Biochemist: A lone histidine sits among the arginines and prolines of this site on a flavin reductase family protein, and a 67-residue minibinder is modelled against it.

The target sequence is: MNVSIPPEINPRLFRRVMGRFASGVTVITAEDAGESRGMTASAFMSGSLAPPLCVVSVAKRARMHALLQRSRFIGVSILAEGQEALSEHFAGRPVPGLLPAFVRIGPAPLLADASARIAAEIEARHDCGDHTLIVAHILHMDCDDRPPLLYHAGRYAELAEHAGGQDAPVPAFW

The starting binder is: MWQVAFRELDSDDEEETELELSDDELRALLSALDPEAETGWSQEDGVQVIDVEARIDGKRYEFRLRR

This is the structural model for those sequences.
Amino acid sequence: MNVSIPPEINPRLFRRVMGRFASGVTVITAEDAGESRGMTASAFMSGSLAPPLCVVSVAKRARMHALLQRSRFIGVSILAEGQEALSEHFAGRPVPGLLPAFVRIGPAPLLADASARIAAEIEARHDCGDHTLIVAHILHMDCDDRPPLLYHAGRYAELAEHAGGQDAPVPAFW
Amino acid sequence: MWQVAFRELDSDDEEETELELSDDELRALLSALDPEAETGWSQEDGVQVIDVEARIDGKRYEFRLRR
Repeated sequence: MNVSIPPEINPRLFRRVMGRFASGVTVITAEDAGESRGMTASAFMSGSLAPPLCVVSVAKRARMHALLQRSRFIGVSILAEGQEALSEHFAGRPVPGLLPAFVRIGPAPLLADASARIAAEIEARHDCGDHTLIVAHILHMDCDDRPPLLYHAGRYAELAEHAGGQDAPVPAFW
Repeated sequence: MWQVAFRELDSDDEEETELELSDDELRALLSALDPEAETGWSQEDGVQVIDVEARIDGKRYEFRLRR
């Protein structure tokens, strides 16, 4: 950290602004040579439909980052409403009485209980400041109908019901 | 009861400290840590062992938790 940081972009402001963009909550998982790790993450996005790609952003200082440099495969489990304890577990705060269960879908470990699951092969790794962007080619996807666990402004949240059940227009193709 | 083992990661001393904690004591320990936002797991003798890393006074520690 330098003594001269622009007043508009300090770490607290950065987090406050980025936190306005509500997201789902994922647990990314990987393993290699007997080491397995999970990391709760909100920095997940779809990347492409053809070919089917997704993207996650992983801090370079994380042990997960080092694991992902060696791994061919990545799992992404999208959490449902009510799964806050599972989110905390993989954020480095295990909850006594909760022991996660895993399944293998192809070569990736995934949570047994998640609203949506993606198994993917890492295709590219791109430097992104203090993070690396992992671009992965999707090999498997599934989901159920449960409402999502949400994250907004540093807090877990729940989806309210849509008025009248009307669908909104899709903002962009993918 | 939880079997909890921890050690300093960047130390020449490989000494590991072991504790037995109740659920409430483990909650208290974990809430006092400043952990890395990730969790490892392994199987040892058919039991899931959970690992977390946390900093205490700038030093890195690994905690291994077994029920």

Structural biologist: The structures and binding outcomes here are all computed, with nothing measured experimentally. The binder's third strand pairs with the target backbone at Ser36 and Gly38, while its helix lies against the target loop carrying Pro94 and Pro96.

Biochemist: The first round is R27L+P35S. Binder Arg27, in the helix, rests on target Pro96, and binder Pro35, in a loop, meets target Gly92. What happens?

Structural biologist: Predicted affinity rises, and both substitutions are kept. Leu27 still touches the proline, while Ser35 hydrogen-bonds to the backbone of target Gly92. A small hydroxyl plausibly suits that exposed backbone, though either change could be responsible.

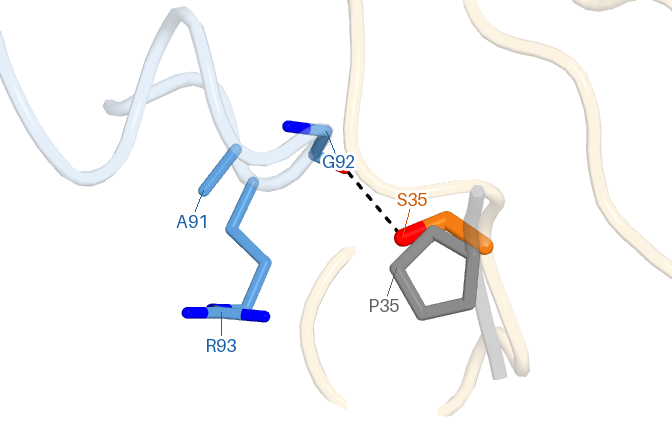
P35S beside target Ala91, Gly92 and Arg93, with the old side chain gray, the new one orange and target residues blue. Each close-up shows one of several predicted models, with close polar atoms joined by dashes; a bond that most other predictions lack is treated as absent in the text.

Biochemist: What about G40I+W41A, in the third strand? Gly40 grazes target Ser36 and Arg37. Trp41 nestles among target Thr29, Ser36, Arg37, Phe90, Phe102 and Pro109, pairing backbones with Ser36.

Structural biologist: Computed binding goes down sharply against the best design so far, and no reliable pose emerges. Alanine probably leaves the tryptophan's largely hydrophobic pocket empty, and isoleucine may add crowding.

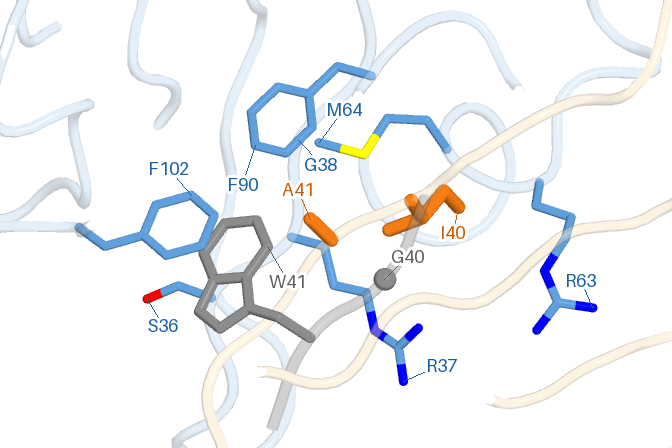
G40I+W41A, with target Ser36, Arg37, Phe90 and Phe102.

Biochemist: Next is E38W+I50T. Glu38, in the third strand, forms a salt bridge with target Arg37, lies against Met39 and Ala62, and hydrogen-bonds to the target backbone at Arg63 and Met64. Ile50, in the fourth, touches target His89 and Leu99.

Structural biologist: The pair is computed to be strongly unfavorable, leaving the binder's placement uncertain. An indole may be too bulky for the glutamate's niche, and threonine offers less nonpolar surface than isoleucine.

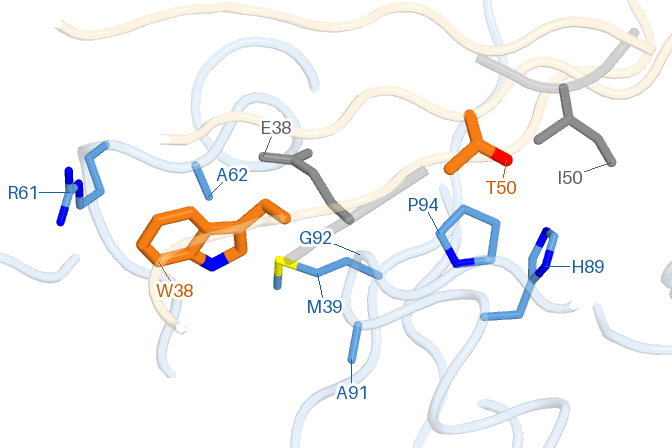
E38W+I50T, with target Met39, Ala62, His89 and Pro94.

Biochemist: And G40E+W41I, again changing the glycine near target Arg37 and the tryptophan against target Phe90 and Phe102?

Structural biologist: Predicted affinity is far lower, with no convincing complex. Isoleucine is hydrophobic, so the pocket may also need a broad ring, although the glutamate could share the blame.

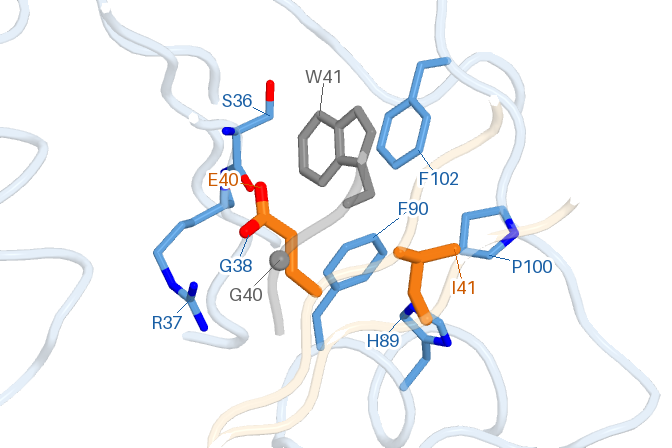
G40E+W41I laid onto the earlier pose, near target Arg37, Phe90 and Phe102.

Biochemist: W2I+G40Y replaces first-strand Trp2, which leans on target Pro96, and that same glycine beside target Ser36 and Arg37. How does it fare?

Structural biologist: Predicted affinity falls steeply, and the binder cannot be placed reliably. Aromatic rings stack well on proline, so losing one could hurt. Alternatively, binder position 40 may have little room for a side chain.

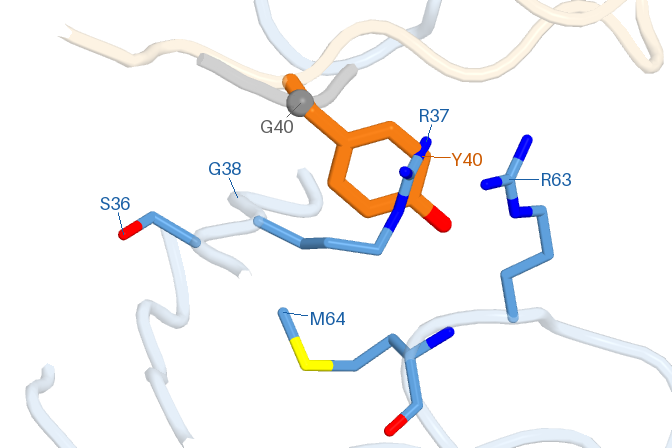
G40Y laid onto the earlier pose, near target Ser36, Arg37 and Gly38.

Biochemist: Then comes L30V+D51E. Helix residue Leu30 touches target Pro94, and fourth-strand Asp51 has a salt bridge to target Arg37.

Structural biologist: Computed binding goes up, making this the best design so far. Val30 contacts target Arg93 as well as Pro94, and binder Ile50 now reaches that proline too. Glu51 holds no lasting contact. Closer packing around the target loop may outweigh the lost salt bridge, but the two effects aren't separated.

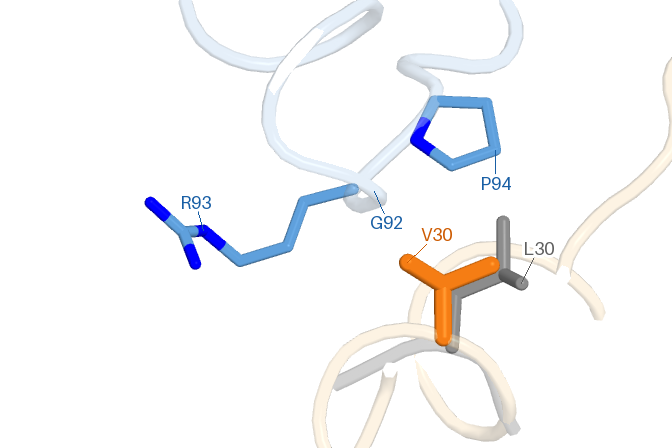
L30V, with target Gly92, Arg93 and Pro94.

Biochemist: What does E38N+W41A do? It changes the glutamate paired with target Arg37 and the tryptophan in the target's phenylalanine-lined pocket.

Structural biologist: Predicted affinity is much lower, and there is no trustworthy pose. An emptied pocket is a likely cause, so this says little about asparagine itself.

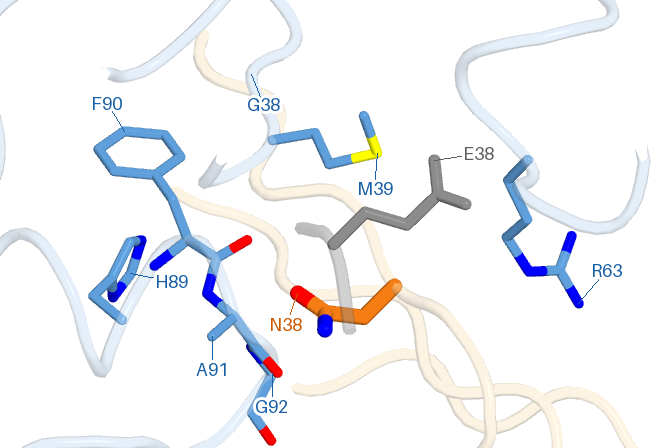
E38N, with target Gly38, Met39, Arg63 and Phe90.

Biochemist: Consider L27R+I50E. Binder Leu27 sits on target Pro96, and binder Ile50 lies among target His89, Pro94 and Leu99.

Structural biologist: That is computed to be highly unfavorable, with the docking unresolved. The starting binder accommodates Arg27, so suspicion falls on Glu50, which would push a charge into a mostly nonpolar patch.

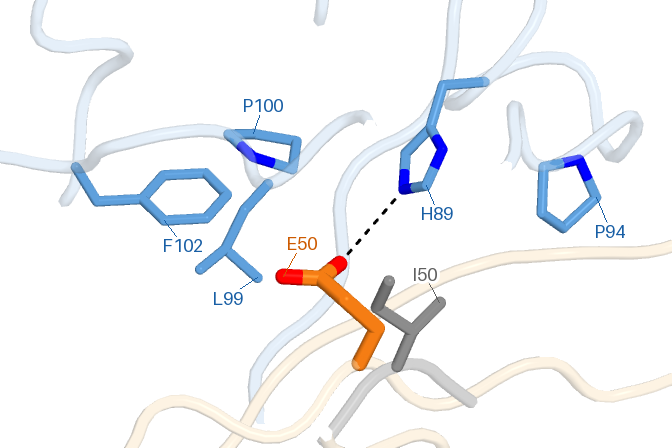
I50E, with target His89, Pro94 and Leu99.

Biochemist: S35D+A37E alters the binder loop, where Ser35 bonds to the backbone of target Gly92 and Ala37 touches target Ala91. What follows?

Structural biologist: Predicted affinity falls. Asp35 has no steady partner, binder Glu37 pairs with target Arg61, and binder Glu36 switches from that arginine to target Arg93. The rearranged salt bridges apparently don't repay the lost hydrogen bond and reduced packing on target Ala62 and Pro94.

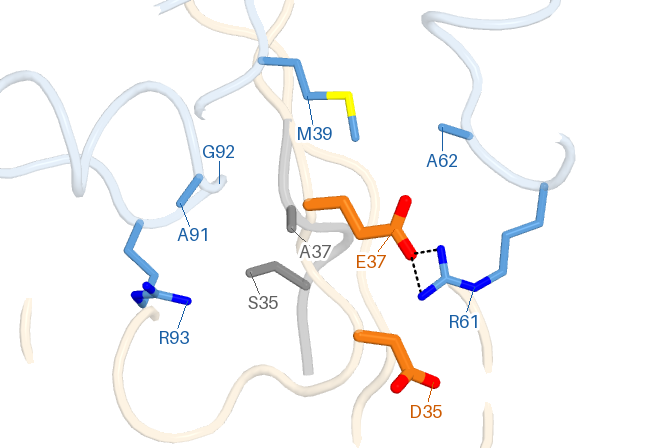
S35D+A37E, with target Arg61, Ala91, Gly92 and Arg93.

Biochemist: How about E38Q+Q48L? Glu38 bridges to target Arg37, while fourth-strand Gln48 touches target Leu99 and bonds to the backbone of target Pro100.

Structural biologist: Computed binding goes down a long way, without a dependable pose. Leucine's side chain cannot make that hydrogen bond, and glutamine may fit poorly at binder position 38. Either could matter.

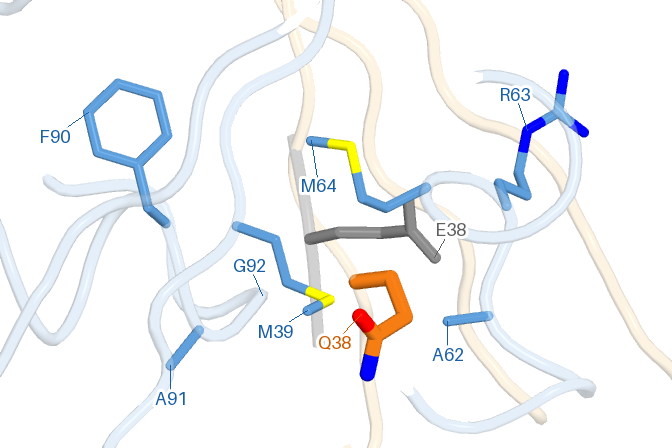
E38Q, with target Met39, Ala62, Arg63 and Met64.

Biochemist: Q48E+E53R changes that glutamine by target Pro100, along with Glu53, a fourth-strand salt-bridge partner of target Arg63.

Structural biologist: Predicted affinity is far lower. The binder shifts, with Glu48 hydrogen-bonding to target His89 and Arg53 lying close to target Arg63. Its loop also loses contacts with target Ala91 and Gly92. Repulsion between the arginines probably contributes, and glutamate lacks the amide that can donate to a backbone carbonyl.

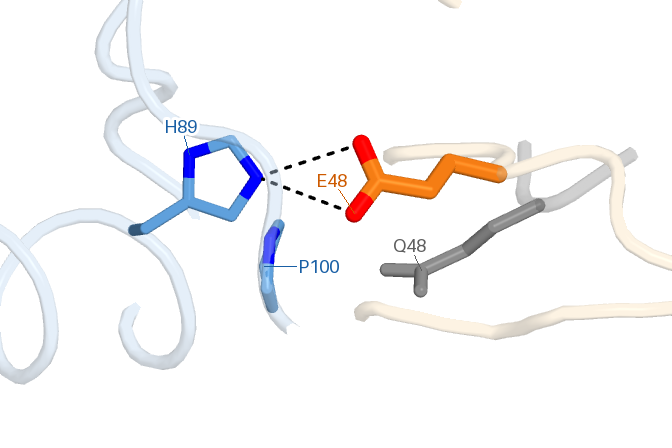
Q48E near target His89 and Pro100, with the old binder laid onto the new pose.

Biochemist: And E38T+L65R? Besides the glutamate at target Arg37, it replaces fifth-strand Leu65, which rests against target Pro94.

Structural biologist: The combination is computed to be very unfavorable, and no clear binding mode appears. Arginine could disrupt the hydrophobic cluster around that proline, while branched threonine may not reproduce the glutamate's hydrogen bonds.

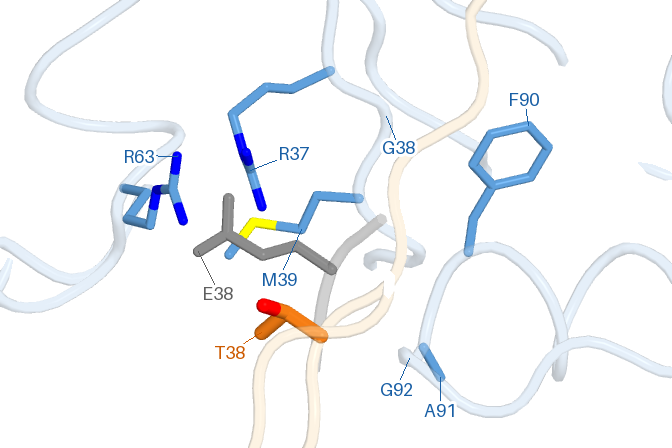
E38T laid onto the earlier pose, near target Arg37, Met39 and Arg63.

Biochemist: S35E+A37E revisits the serine bonded to target Gly92 and the alanine on target Ala91. What is the result?

Structural biologist: Computed binding goes down. Binder Glu35 finds no stable contact, and the salt bridges to target Arg61 and Arg93 rearrange as they do with aspartate. Both rounds include A37E, so the cost can't be assigned to losing serine alone.

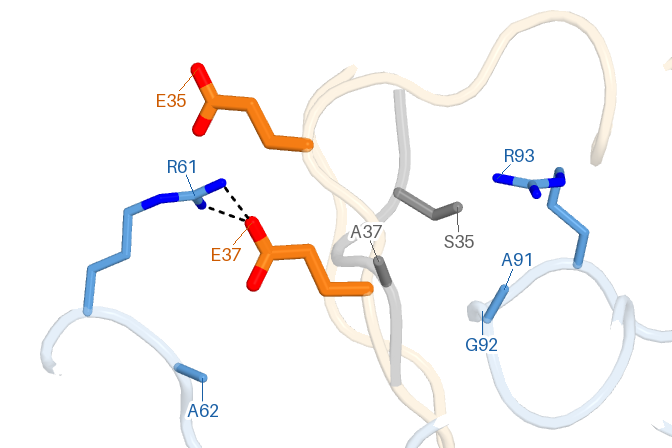
S35E+A37E, with target Arg61, Ala91, Gly92 and Arg93.

Biochemist: What of L9M+V52A? Loop residue Leu9 only brushes target Arg63, and fourth-strand Val52 contacts target Pro94.

Structural biologist: Predicted affinity falls sharply, leaving no credible pose to inspect. Trimming valine may open a gap beside the proline, though a methionine effect isn't excluded.

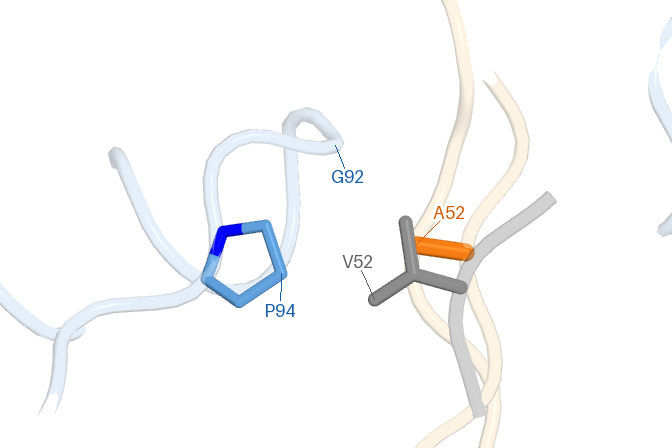
V52A, with target Gly92 and Pro94.

Biochemist: Now E38K+Q48E, at the glutamate paired with target Arg37 and the glutamine bonded to target Pro100.

Structural biologist: Predicted affinity is much lower, and the complex is poorly defined. Lysine would bring positive charge between target Arg37 and Arg63, and Glu48 again lacks the amide donor. Both are plausible penalties.

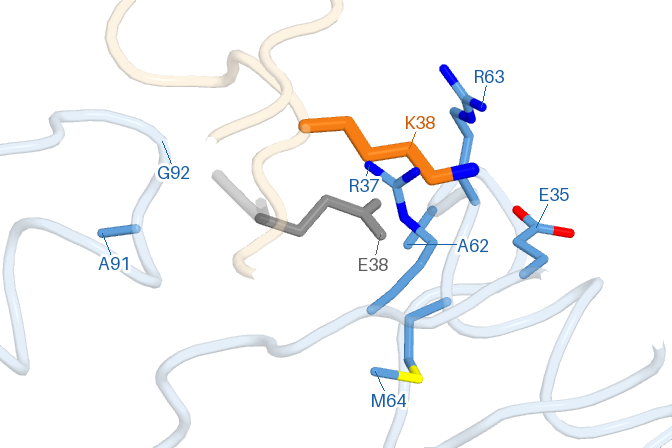
E38K laid onto the earlier pose, near target Arg37, Arg63 and Met64.

Biochemist: L27R+E38N changes the leucine on target Pro96 and the glutamate spanning target Arg37, Arg63 and Met64. How does that compare?

Structural biologist: Predicted affinity rises, and both substitutions carry forward. Arg27 keeps the proline contact. Asn38 hydrogen-bonds to target Arg37 through backbone and side chain, and lies against target Met39 and Met64. Binder Glu36 leaves target Arg61 to bond with the backbone of target Arg63, perhaps taking over part of the old glutamate's role. The earlier losses involving these substitutions therefore probably stem from their partners, W41A and I50E.

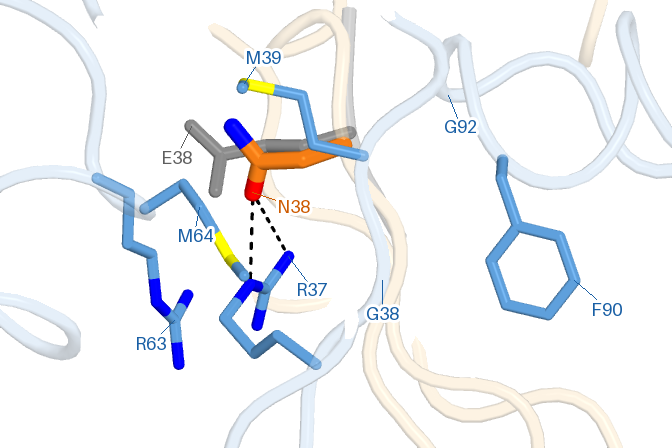
E38N, with target Arg37, Met39, Arg63 and Met64.

Biochemist: And S31D+E44K? Neither Ser31 in the binder's helix nor Glu44 in its third strand consistently touches the target.

Structural biologist: Computed binding goes down greatly, with no reliable pose. The contacts don't explain this result.

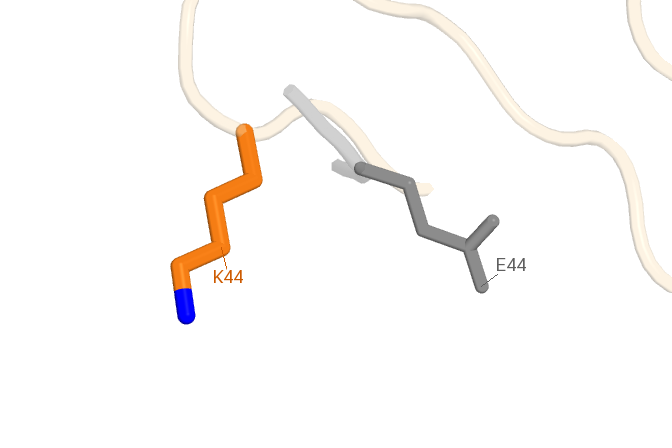
E44K laid onto the earlier pose, with no target residue near enough to draw.

Biochemist: Which design comes out best overall?

Structural biologist: The one carrying L30V+P35S+E38N+D51E, with binder position 27 back to arginine. Its predicted affinity is far higher than the starting design's, and its interface is modelled with confidence.

Its sequence is: MWQVAFRELDSDDEEETELELSDDELRALVSALDSEANTGWSQEDGVQVIEVEARIDGKRYEFRLRR

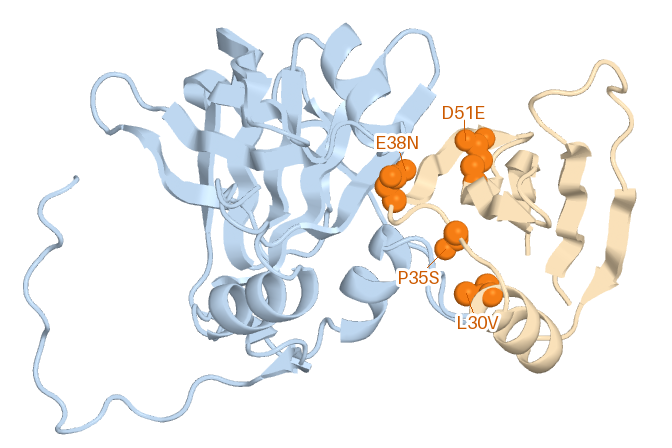
The whole final complex, with the target pale blue, the binder pale orange and side chains that differ from the start as orange spheres.

Biochemist: So what does this target want from a binder?

Structural biologist: The substitutions come in pairs, so individual preferences are inferences. The predictions favor a strand that pairs with the target backbone through binder Thr39 and Trp41, with glycine between them and the large aromatic ring against target Phe90 and Phe102. They favor nonpolar Val30, Ile50, Val52 and Leu65 around target Pro94, and binder Trp2 on target Pro96.

Among the binder's polar positions, they favor serine at 35, a compact asparagine at 38 and glutamine at 48 for hydrogen bonding, with Glu53 and Glu62 facing target Arg63. They disfavor shrinking binder Trp41 or Val52, enlarging Gly40, charging the hydrophobic cluster, or placing positive side chains at 38 or 53. Despite the target's many arginines, extra acidic residues in the binder loop also lower predicted affinity, so snug packing and well-placed hydrogen bonds appear to count for more than added charge.